The starting design is a nanobody that lies against a bacterial Big-1 domain-containing protein, using all three CDR loops and part of its framework.

Target sequence: MVTVQVRWKGSNQPVKGSRVALGFDGLDRGVTSPQYTDSNGEARFSGSGTGEVYVDGTTRYTGRLDGRIVVYIPGP

Starting nanobody: EVQLQESGGGLVQAGGSLRLSCAASGSVGFIPFMGWYRQAPGKQREVVAVISSSGSADYVDSVKGRFTISRDNAKNTVYLQMNSLKPEDTAVYYCNVIIFRGGPSQEWGKGTLVTVSS

Computed backbone of the complex, before any changes:
Amino acid sequence: MVTVQVRWKGSNQPVKGSRVALGFDGLDRGVTSPQYTDSNGEARFSGSGTGEVYVDGTTRYTGRLDGRIVVYIPGP
Amino acid sequence: EVQLQESGGGLVQAGGSLRLSCAASGSVGFIPFMGWYRQAPGKQREVVAVISSSGSADYVDSVKGRFTISRDNAKNTVYLQMNSLKPEDTAVYYCNVIIFRGGPSQEWGKGTLVTVSS
């Protein structure tokens, strides 16, 4: 289980409605279907591994994909 | 639609080198992964190397140390540098991408033949 929380870098407030997906590393690599962040800025995915977090088509995190991950996007 | 154009295949003697290229064009959008697969005569298609948008690469064991995958995100192009080629590397090499338009989907090239003579 991976929970991604997206926050504004400037205000540190959660971002609702961001399009989030995960890319898992490996020879059998896969990309999840997108999930949109809720009112707490959160999107949830099954699975675990290593790879990347994509927010609105931009890589915002690279590393272990397991548990809770907080990412920041530029703005307000 | 997305189009994949492979190049760089050919005939080479064992111990030689080749560099494969594959450019993705059309409505490509974001490309999380690019990769190379190969299919030798009478065998199933197998993964050779994959590379993420951040440059993280993975290789099948039989090519580690000899092949290097790289990508140019600005050109939506993936490369495979193949060194120290062996006859068992003889195969049709296919470019593969995972693109992200609404959701993930795969696109395949038509393949480029690599023949390694002893």

Residues are numbered sequentially along each chain, without an antibody numbering scheme. The binder's Phe33, Ile98 and Phe100 gather around target Val31, while its Tyr37 and Asn96 hydrogen-bond to target Arg29. CDR2 reaches from target Leu27 to Glu52 and Thr59.

Every structure and binding outcome here is computed, and nothing has been measured. Each variant is compared with the parent, the best design so far, and replaces it only if predicted to be better.

## Position 30

Problem: In CDR1, Phe30 rests against target Tyr54 and Gly57. Which is predicted to bind more tightly, the F30Y variant or the parent?

Solution: The parent. The variant has no reliable pose, but the added hydroxyl may be hard to accommodate where a plain ring fits.

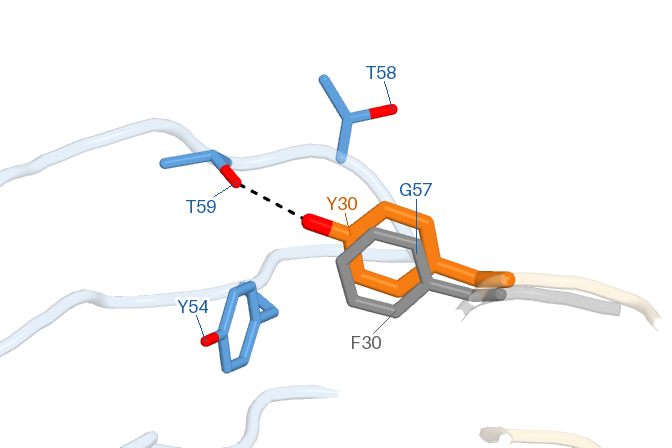
F30Y near target Tyr54 and Gly57, with the old side chain gray, the new one orange and target residues blue. Only one of the repeated predictions is pictured each time, with dashes for its possible hydrogen bonds; the text goes by what most predictions agree on, which may be fewer bonds.

## Position 58

Problem: Asp58 in CDR2 touches target Gly26 and Leu27 and hydrogen-bonds to the Gly26 backbone. Does D58G weaken or strengthen the modelled grip?

Solution: It weakens it, leaving the placement uncertain. Glycine has no side chain to meet this target loop and may also loosen CDR2.

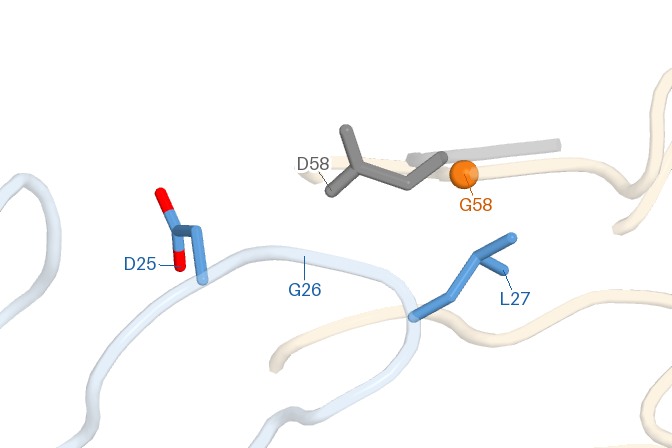
D58G beside target Asp25, Gly26 and Leu27.

## Position 100

Problem: Phe100 in CDR3 covers target Arg19, Ala21, Val31 and Pro34. Is F100R expected to engage the target more strongly?

Solution: No, far less strongly, and no convincing pose emerges. Arginine probably suffers from bringing a positive charge onto a mostly nonpolar patch beside target Arg19.

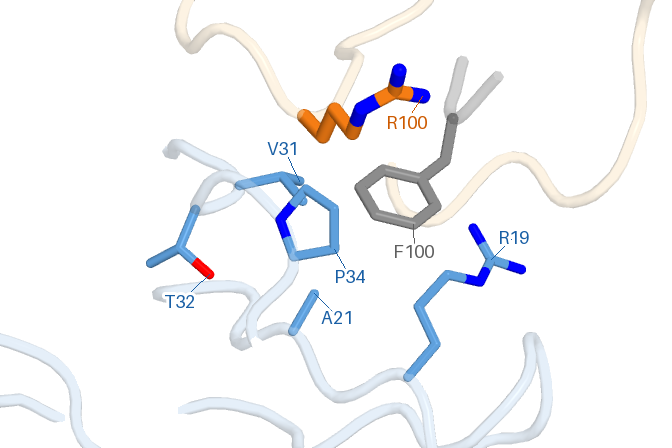
F100R laid onto the parent's pose, near target Arg19, Ala21, Val31 and Pro34.

## Position 102

Problem: Gly102 in CDR3 only grazes target Pro34. Between G102D and the parent, which has the tighter predicted binding?

Solution: G102D, by a wide margin, and it becomes the parent. Asp102 only brushes target Arg19 and Pro34, but binder Arg101 gains a backbone hydrogen bond to Arg19. Binder Ser53 and Ser54 each lose a bond to target Glu52. Replacing the flexible glycine may steady CDR3.

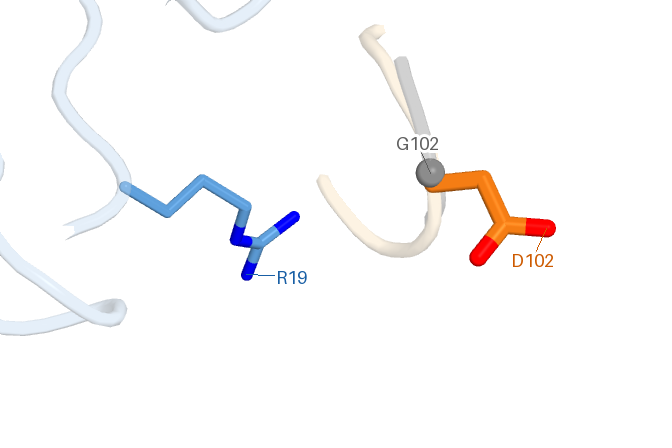
G102D near target Arg19.

## Position 53

Problem: Ser53 in CDR2 hydrogen-bonds to target Thr59. Does S53A loosen or tighten the predicted hold?

Solution: It loosens it. Alanine only skims target Glu52 and Thr59, and binder Phe33 leaves target Asp25. Losing the hydroxyl's bond plausibly matters, although binder Ser54 regains its backbone bond to Glu52.

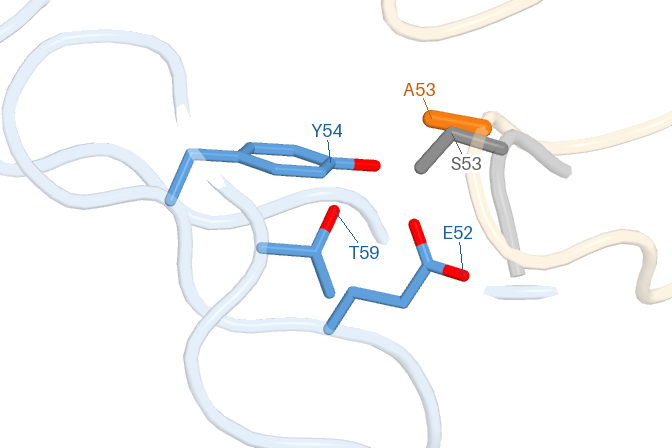
S53A beside target Glu52, Tyr54 and Thr59.

## Position 33

Problem: Phe33 in CDR1 sits among target Gly23, Asp25, Arg29 and Val31. Will F33W give stronger modelled binding?

Solution: No, weaker. Tryptophan keeps only Asp25 and Arg29, while binder Pro32 and Pro104 lose target Val31 and Thr32, respectively. The larger ring seems to fit less snugly, despite added CDR2 bonds to target Glu52.

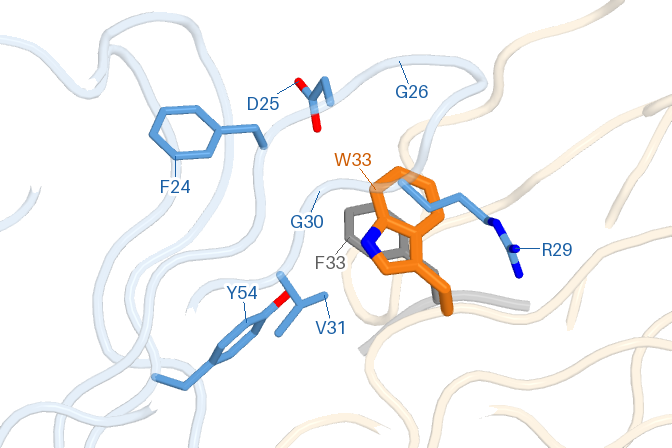
F33W among target Asp25, Arg29 and Val31.

## Position 100 with leucine

Problem: Phe100 still lies over target Arg19, Ala21, Val31 and Pro34. Which should bind more tightly in the prediction, F100L or the parent?

Solution: F100L, by far, and it is carried forward. Leucine retains just Val31 and Pro34. Fewer contacts do not explain a gain, but a smaller nonpolar side chain may settle more easily here.

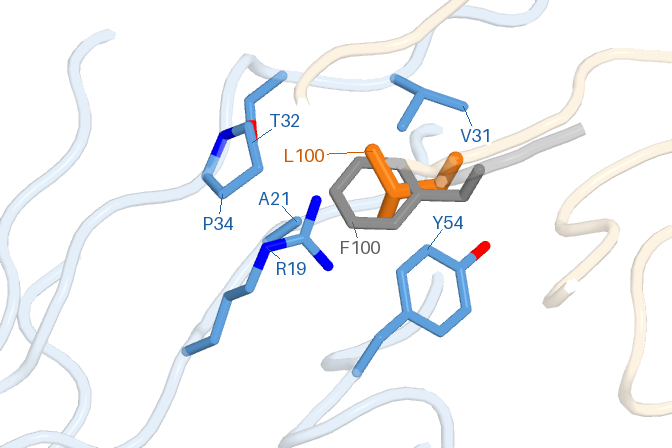
F100L near target Arg19, Val31 and Pro34.

## Position 100 with arginine

Problem: Leu100 now nestles against target Val31 and Pro34. Does L100R weaken or strengthen the computed grip?

Solution: It weakens it greatly, again without a dependable pose. Arginine has now fared badly in two backgrounds, suggesting that this patch prefers hydrocarbon to positive charge.

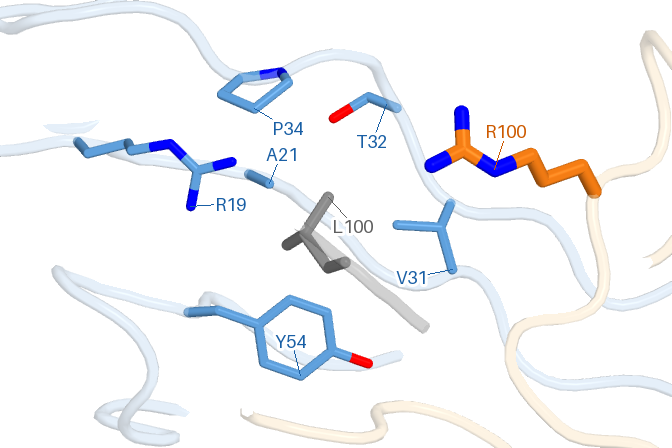
L100R laid onto the parent's pose, near target Arg19, Val31 and Pro34.

## Position 53 with proline

Problem: Ser53 still bonds to target Thr59. Is S53P predicted to engage the target more strongly?

Solution: No, less strongly. Proline trades that bond for contact with target Tyr54. Binder Phe33 loses target Phe24 and Asp25, and Pro104 loses target Thr32. The missing hydroxyl and a constrained backbone may both contribute.

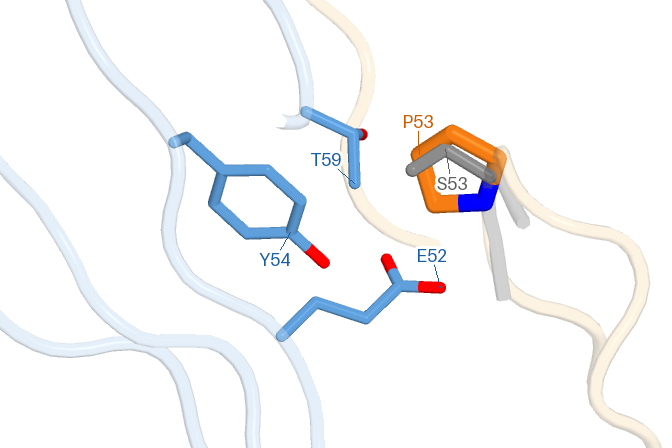
S53P beside target Glu52, Tyr54 and Thr59.

## Positions 53, 56 and 58

Problem: Binder Ser53, Ser56 and Asp58 hydrogen-bond to target Thr59, Asp25 and the Gly26 backbone, respectively. Which has the tighter modelled binding, S53A + S56R + D58S or the parent?

Solution: The variant, which becomes the parent. Arg56 forms a salt bridge with target Asp25 and lies against Glu52. Ser58 keeps contact with target Gly26 and Leu27 without the bond, Ala53 makes only faint contacts, and binder Ser54 recovers its backbone bond to Glu52. A more positive CDR2 plausibly suits this acidic region, but no single mutation can be credited, and S53A alone was unfavorable earlier.

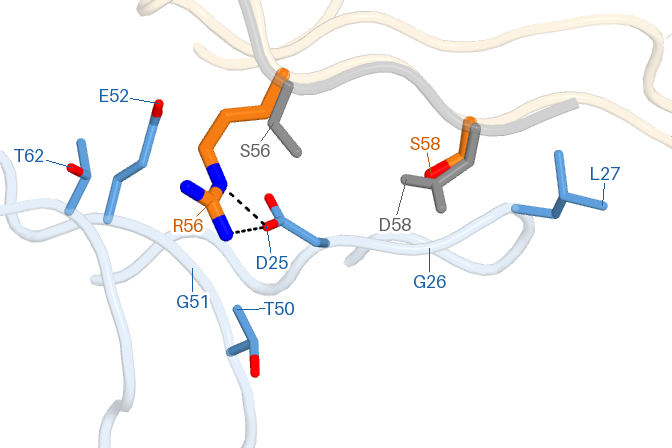
S56R + D58S near target Asp25, Gly26, Leu27 and Glu52.

## Position 32

Problem: Pro32 in CDR1 touches target Val31 and Tyr54. Does P32Q weaken or strengthen the predicted grip?

Solution: It weakens it sharply. Glutamine keeps only Tyr54. Binder Leu100 shifts from target Val31 toward Arg19, and binder Phe33 and Pro104 each lose a contact. Proline's compact, rigid ring probably helps organize this nonpolar cluster.

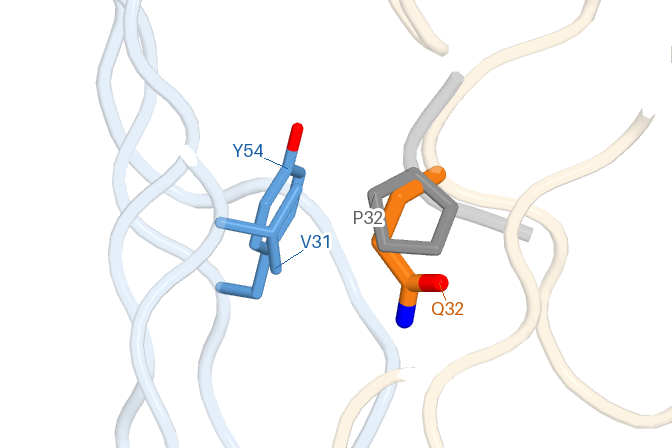
P32Q beside target Val31 and Tyr54.

## Position 53 with tryptophan

Problem: Ala53 makes glancing contact with target Glu52, Tyr54 and Thr59. Will A53W improve the computed binding?

Solution: No, it worsens it. Tryptophan touches the same residues just as lightly, so its bulk seems to buy nothing. The contacts do not explain the decline.

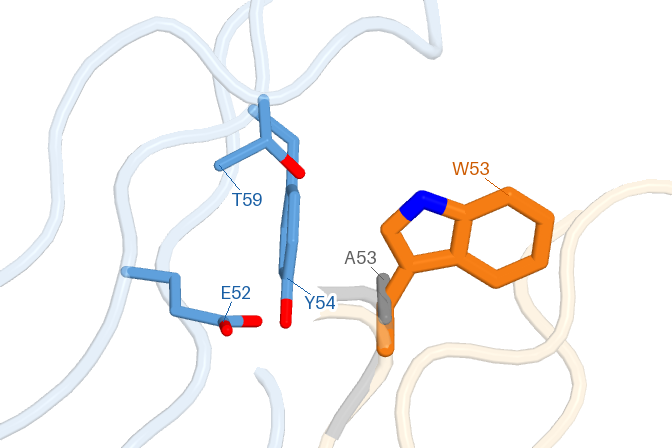
A53W near target Glu52, Tyr54 and Thr59.

## Positions 33, 50 and 58

Problem: Binder Phe33 contacts target Gly23, Phe24, Asp25, Arg29 and Val31. Val50 also meets Arg29, and Ser58 meets target Gly26 and Leu27. Which is expected to bind more tightly, F33E + V50D + S58Y or the parent?

Solution: The parent, by far, and the variant finds no trustworthy pose. Two acids near target Arg29 might look attractive, but they replace nonpolar packing and approach target Asp25. The three effects cannot be separated.

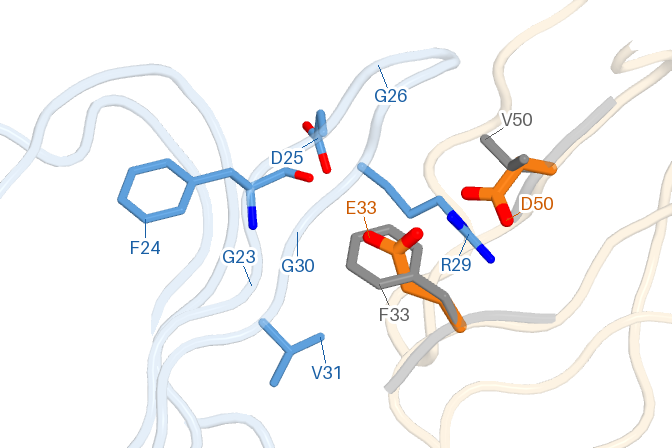
F33E + V50D laid onto the parent's pose, near target Asp25, Arg29 and Val31.

## Position 102 with methionine

Problem: Asp102 lightly brushes target Arg19 and Pro34. Does D102M weaken or strengthen the modelled grip?

Solution: Neither, it is essentially unchanged, so Asp102 stays. Met102 bonds to Arg19 through its backbone. Negative charge thus looks dispensable, and the earlier gain may have come from replacing glycine.

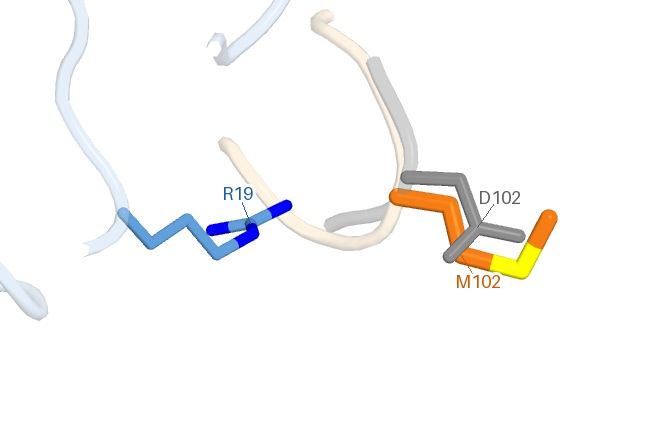
D102M near target Arg19.

## Position 59

Problem: Tyr59 in CDR2 scarcely reaches target Leu27. Is Y59M predicted to engage the target more strongly?

Solution: No, about as strongly, and the parent is kept. Methionine is equally peripheral, so the ring appears to contribute little.

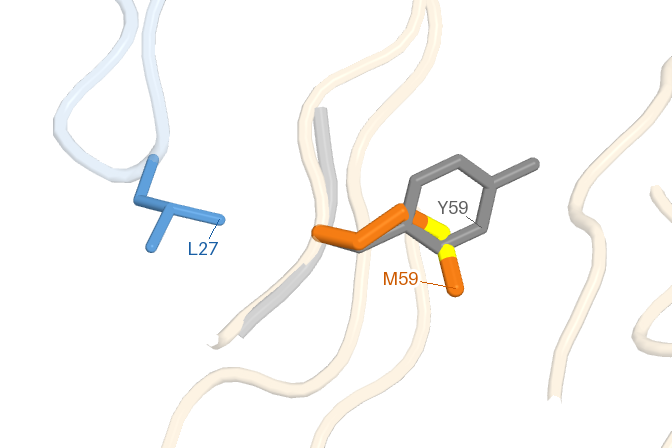
Y59M near target Leu27.

## Position 104

Problem: Pro104 in CDR3 lies against target Val31 and Thr32. Which has the tighter computed binding, P104Y or the parent?

Solution: The parent, by a large margin. Tyrosine makes no lasting target contact, binder Leu100 loses target Val31, and binder Phe33 loses target Phe24. A new bond from binder Ser58 to target Gly26 does not compensate. Proline likely shapes CDR3 as well as filling this spot.

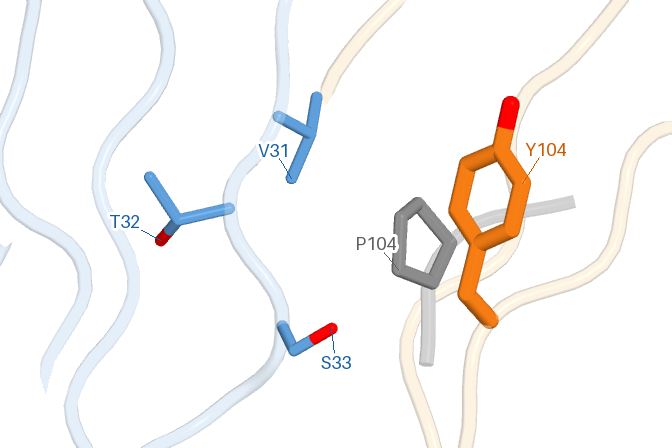
P104Y near target Val31, Thr32 and Ser33.

## Positions 52, 100 and 101

Problem: Binder Ser52 hydrogen-bonds to target Glu52, Leu100 touches target Val31 and Pro34, and Arg101's backbone bonds to target Arg19. Does S52Y + L100P + R101K weaken or strengthen the predicted grip?

Solution: It weakens it greatly. Tyr52 contacts target Gly23 and Phe24 and bonds to the backbone of Phe24 and Gly30, while binder Phe33 loses Gly23, Phe24 and Arg29. Pro100 and Lys101 both make backbone bonds to Arg19, but Leu100's packing is gone. Tyrosine may crowd out Phe33, though no mutation is isolated.

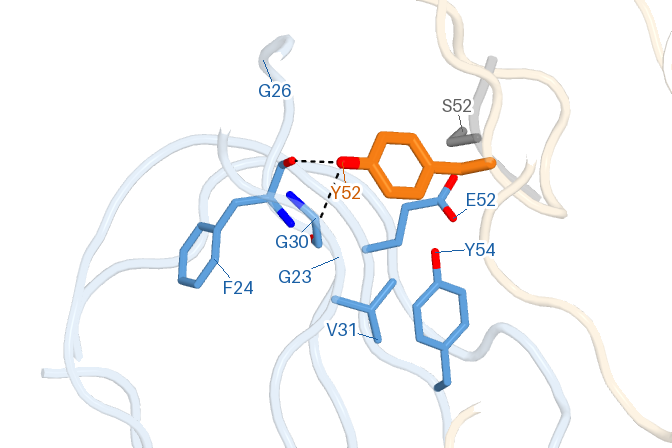
S52Y among target Gly23, Phe24, Gly30 and Glu52.

## Position 53 with glycine

Problem: Ala53 skims target Glu52, Tyr54 and Thr59. Will A53G give stronger modelled engagement?

Solution: No, weaker. Glycine keeps only a faint touch on Glu52. Even a methyl group may help by filling space or steadying the loop.

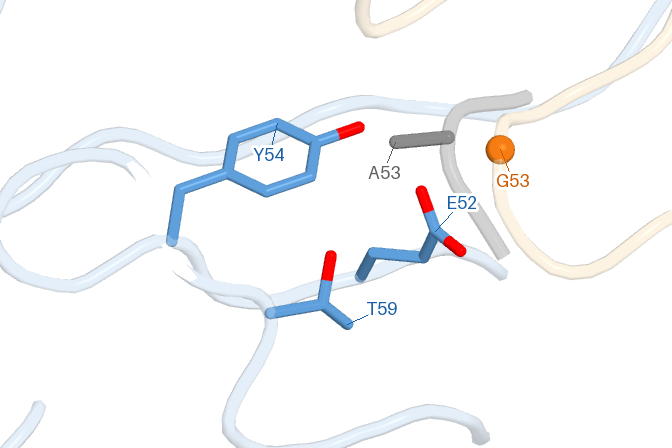
A53G beside target Glu52, Tyr54 and Thr59.

## Position 59 with leucine

Problem: Tyr59 remains at the fringe of target Leu27. Which is predicted to bind more tightly, Y59L or the parent?

Solution: Neither, they look equivalent, and Tyr59 stays. Leucine also hardly reaches Leu27, and a new contact there from binder Val60 brings no evident benefit.

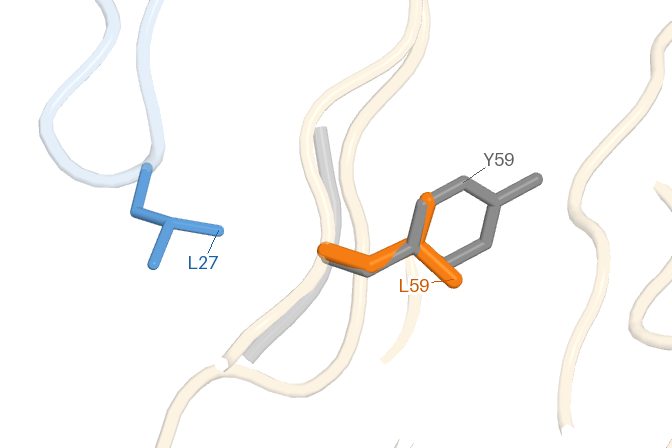
Y59L near target Leu27.

## What this target wants

The best design carries S53A + S56R + D58S + F100L + G102D. It has a confidently modelled interface and is predicted to bind far better than the start.

Final nanobody: EVQLQESGGGLVQAGGSLRLSCAASGSVGFIPFMGWYRQAPGKQREVVAVISASGRASYVDSVKGRFTISRDNAKNTVYLQMNSLKPEDTAVYYCNVIILRDGPSQEWGKGTLVTVSS

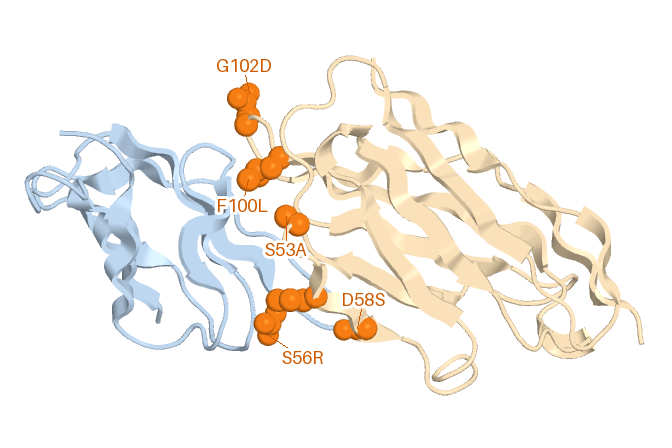
The final complex, with the target pale blue, the binder pale orange and side chains that differ from the start as orange spheres.

The predictions favor a closely fitted nonpolar cluster around target Val31, made of binder Pro32, Phe33, Ile98, Leu100 and Pro104, with Phe30 against target Tyr54. Around it, binder Tyr37, Asn96 and Gln106 hydrogen-bond to target Arg29, though those positions were never varied.

Toward target Asp25 and Glu52, the favored CDR2 combines small polar Ser52, Ser54 and Ser58 with positively charged Arg56. Binder position 53 does best with serine or, in that combination, alanine. Near target Arg19, the binder's backbone supplies the hydrogen bond, and aspartate or methionine serves equally at position 102. Binder position 59 accepts tyrosine, methionine or leucine.

The predictions argue against enlarging the binder's rings at 30 and 33, the tested replacements of prolines 32 and 104, arginine at 100, and glycine at 53, 58 or 102. Acids at 33 and 50 and tyrosine at 52 are also suspect, though they were tried only in combinations.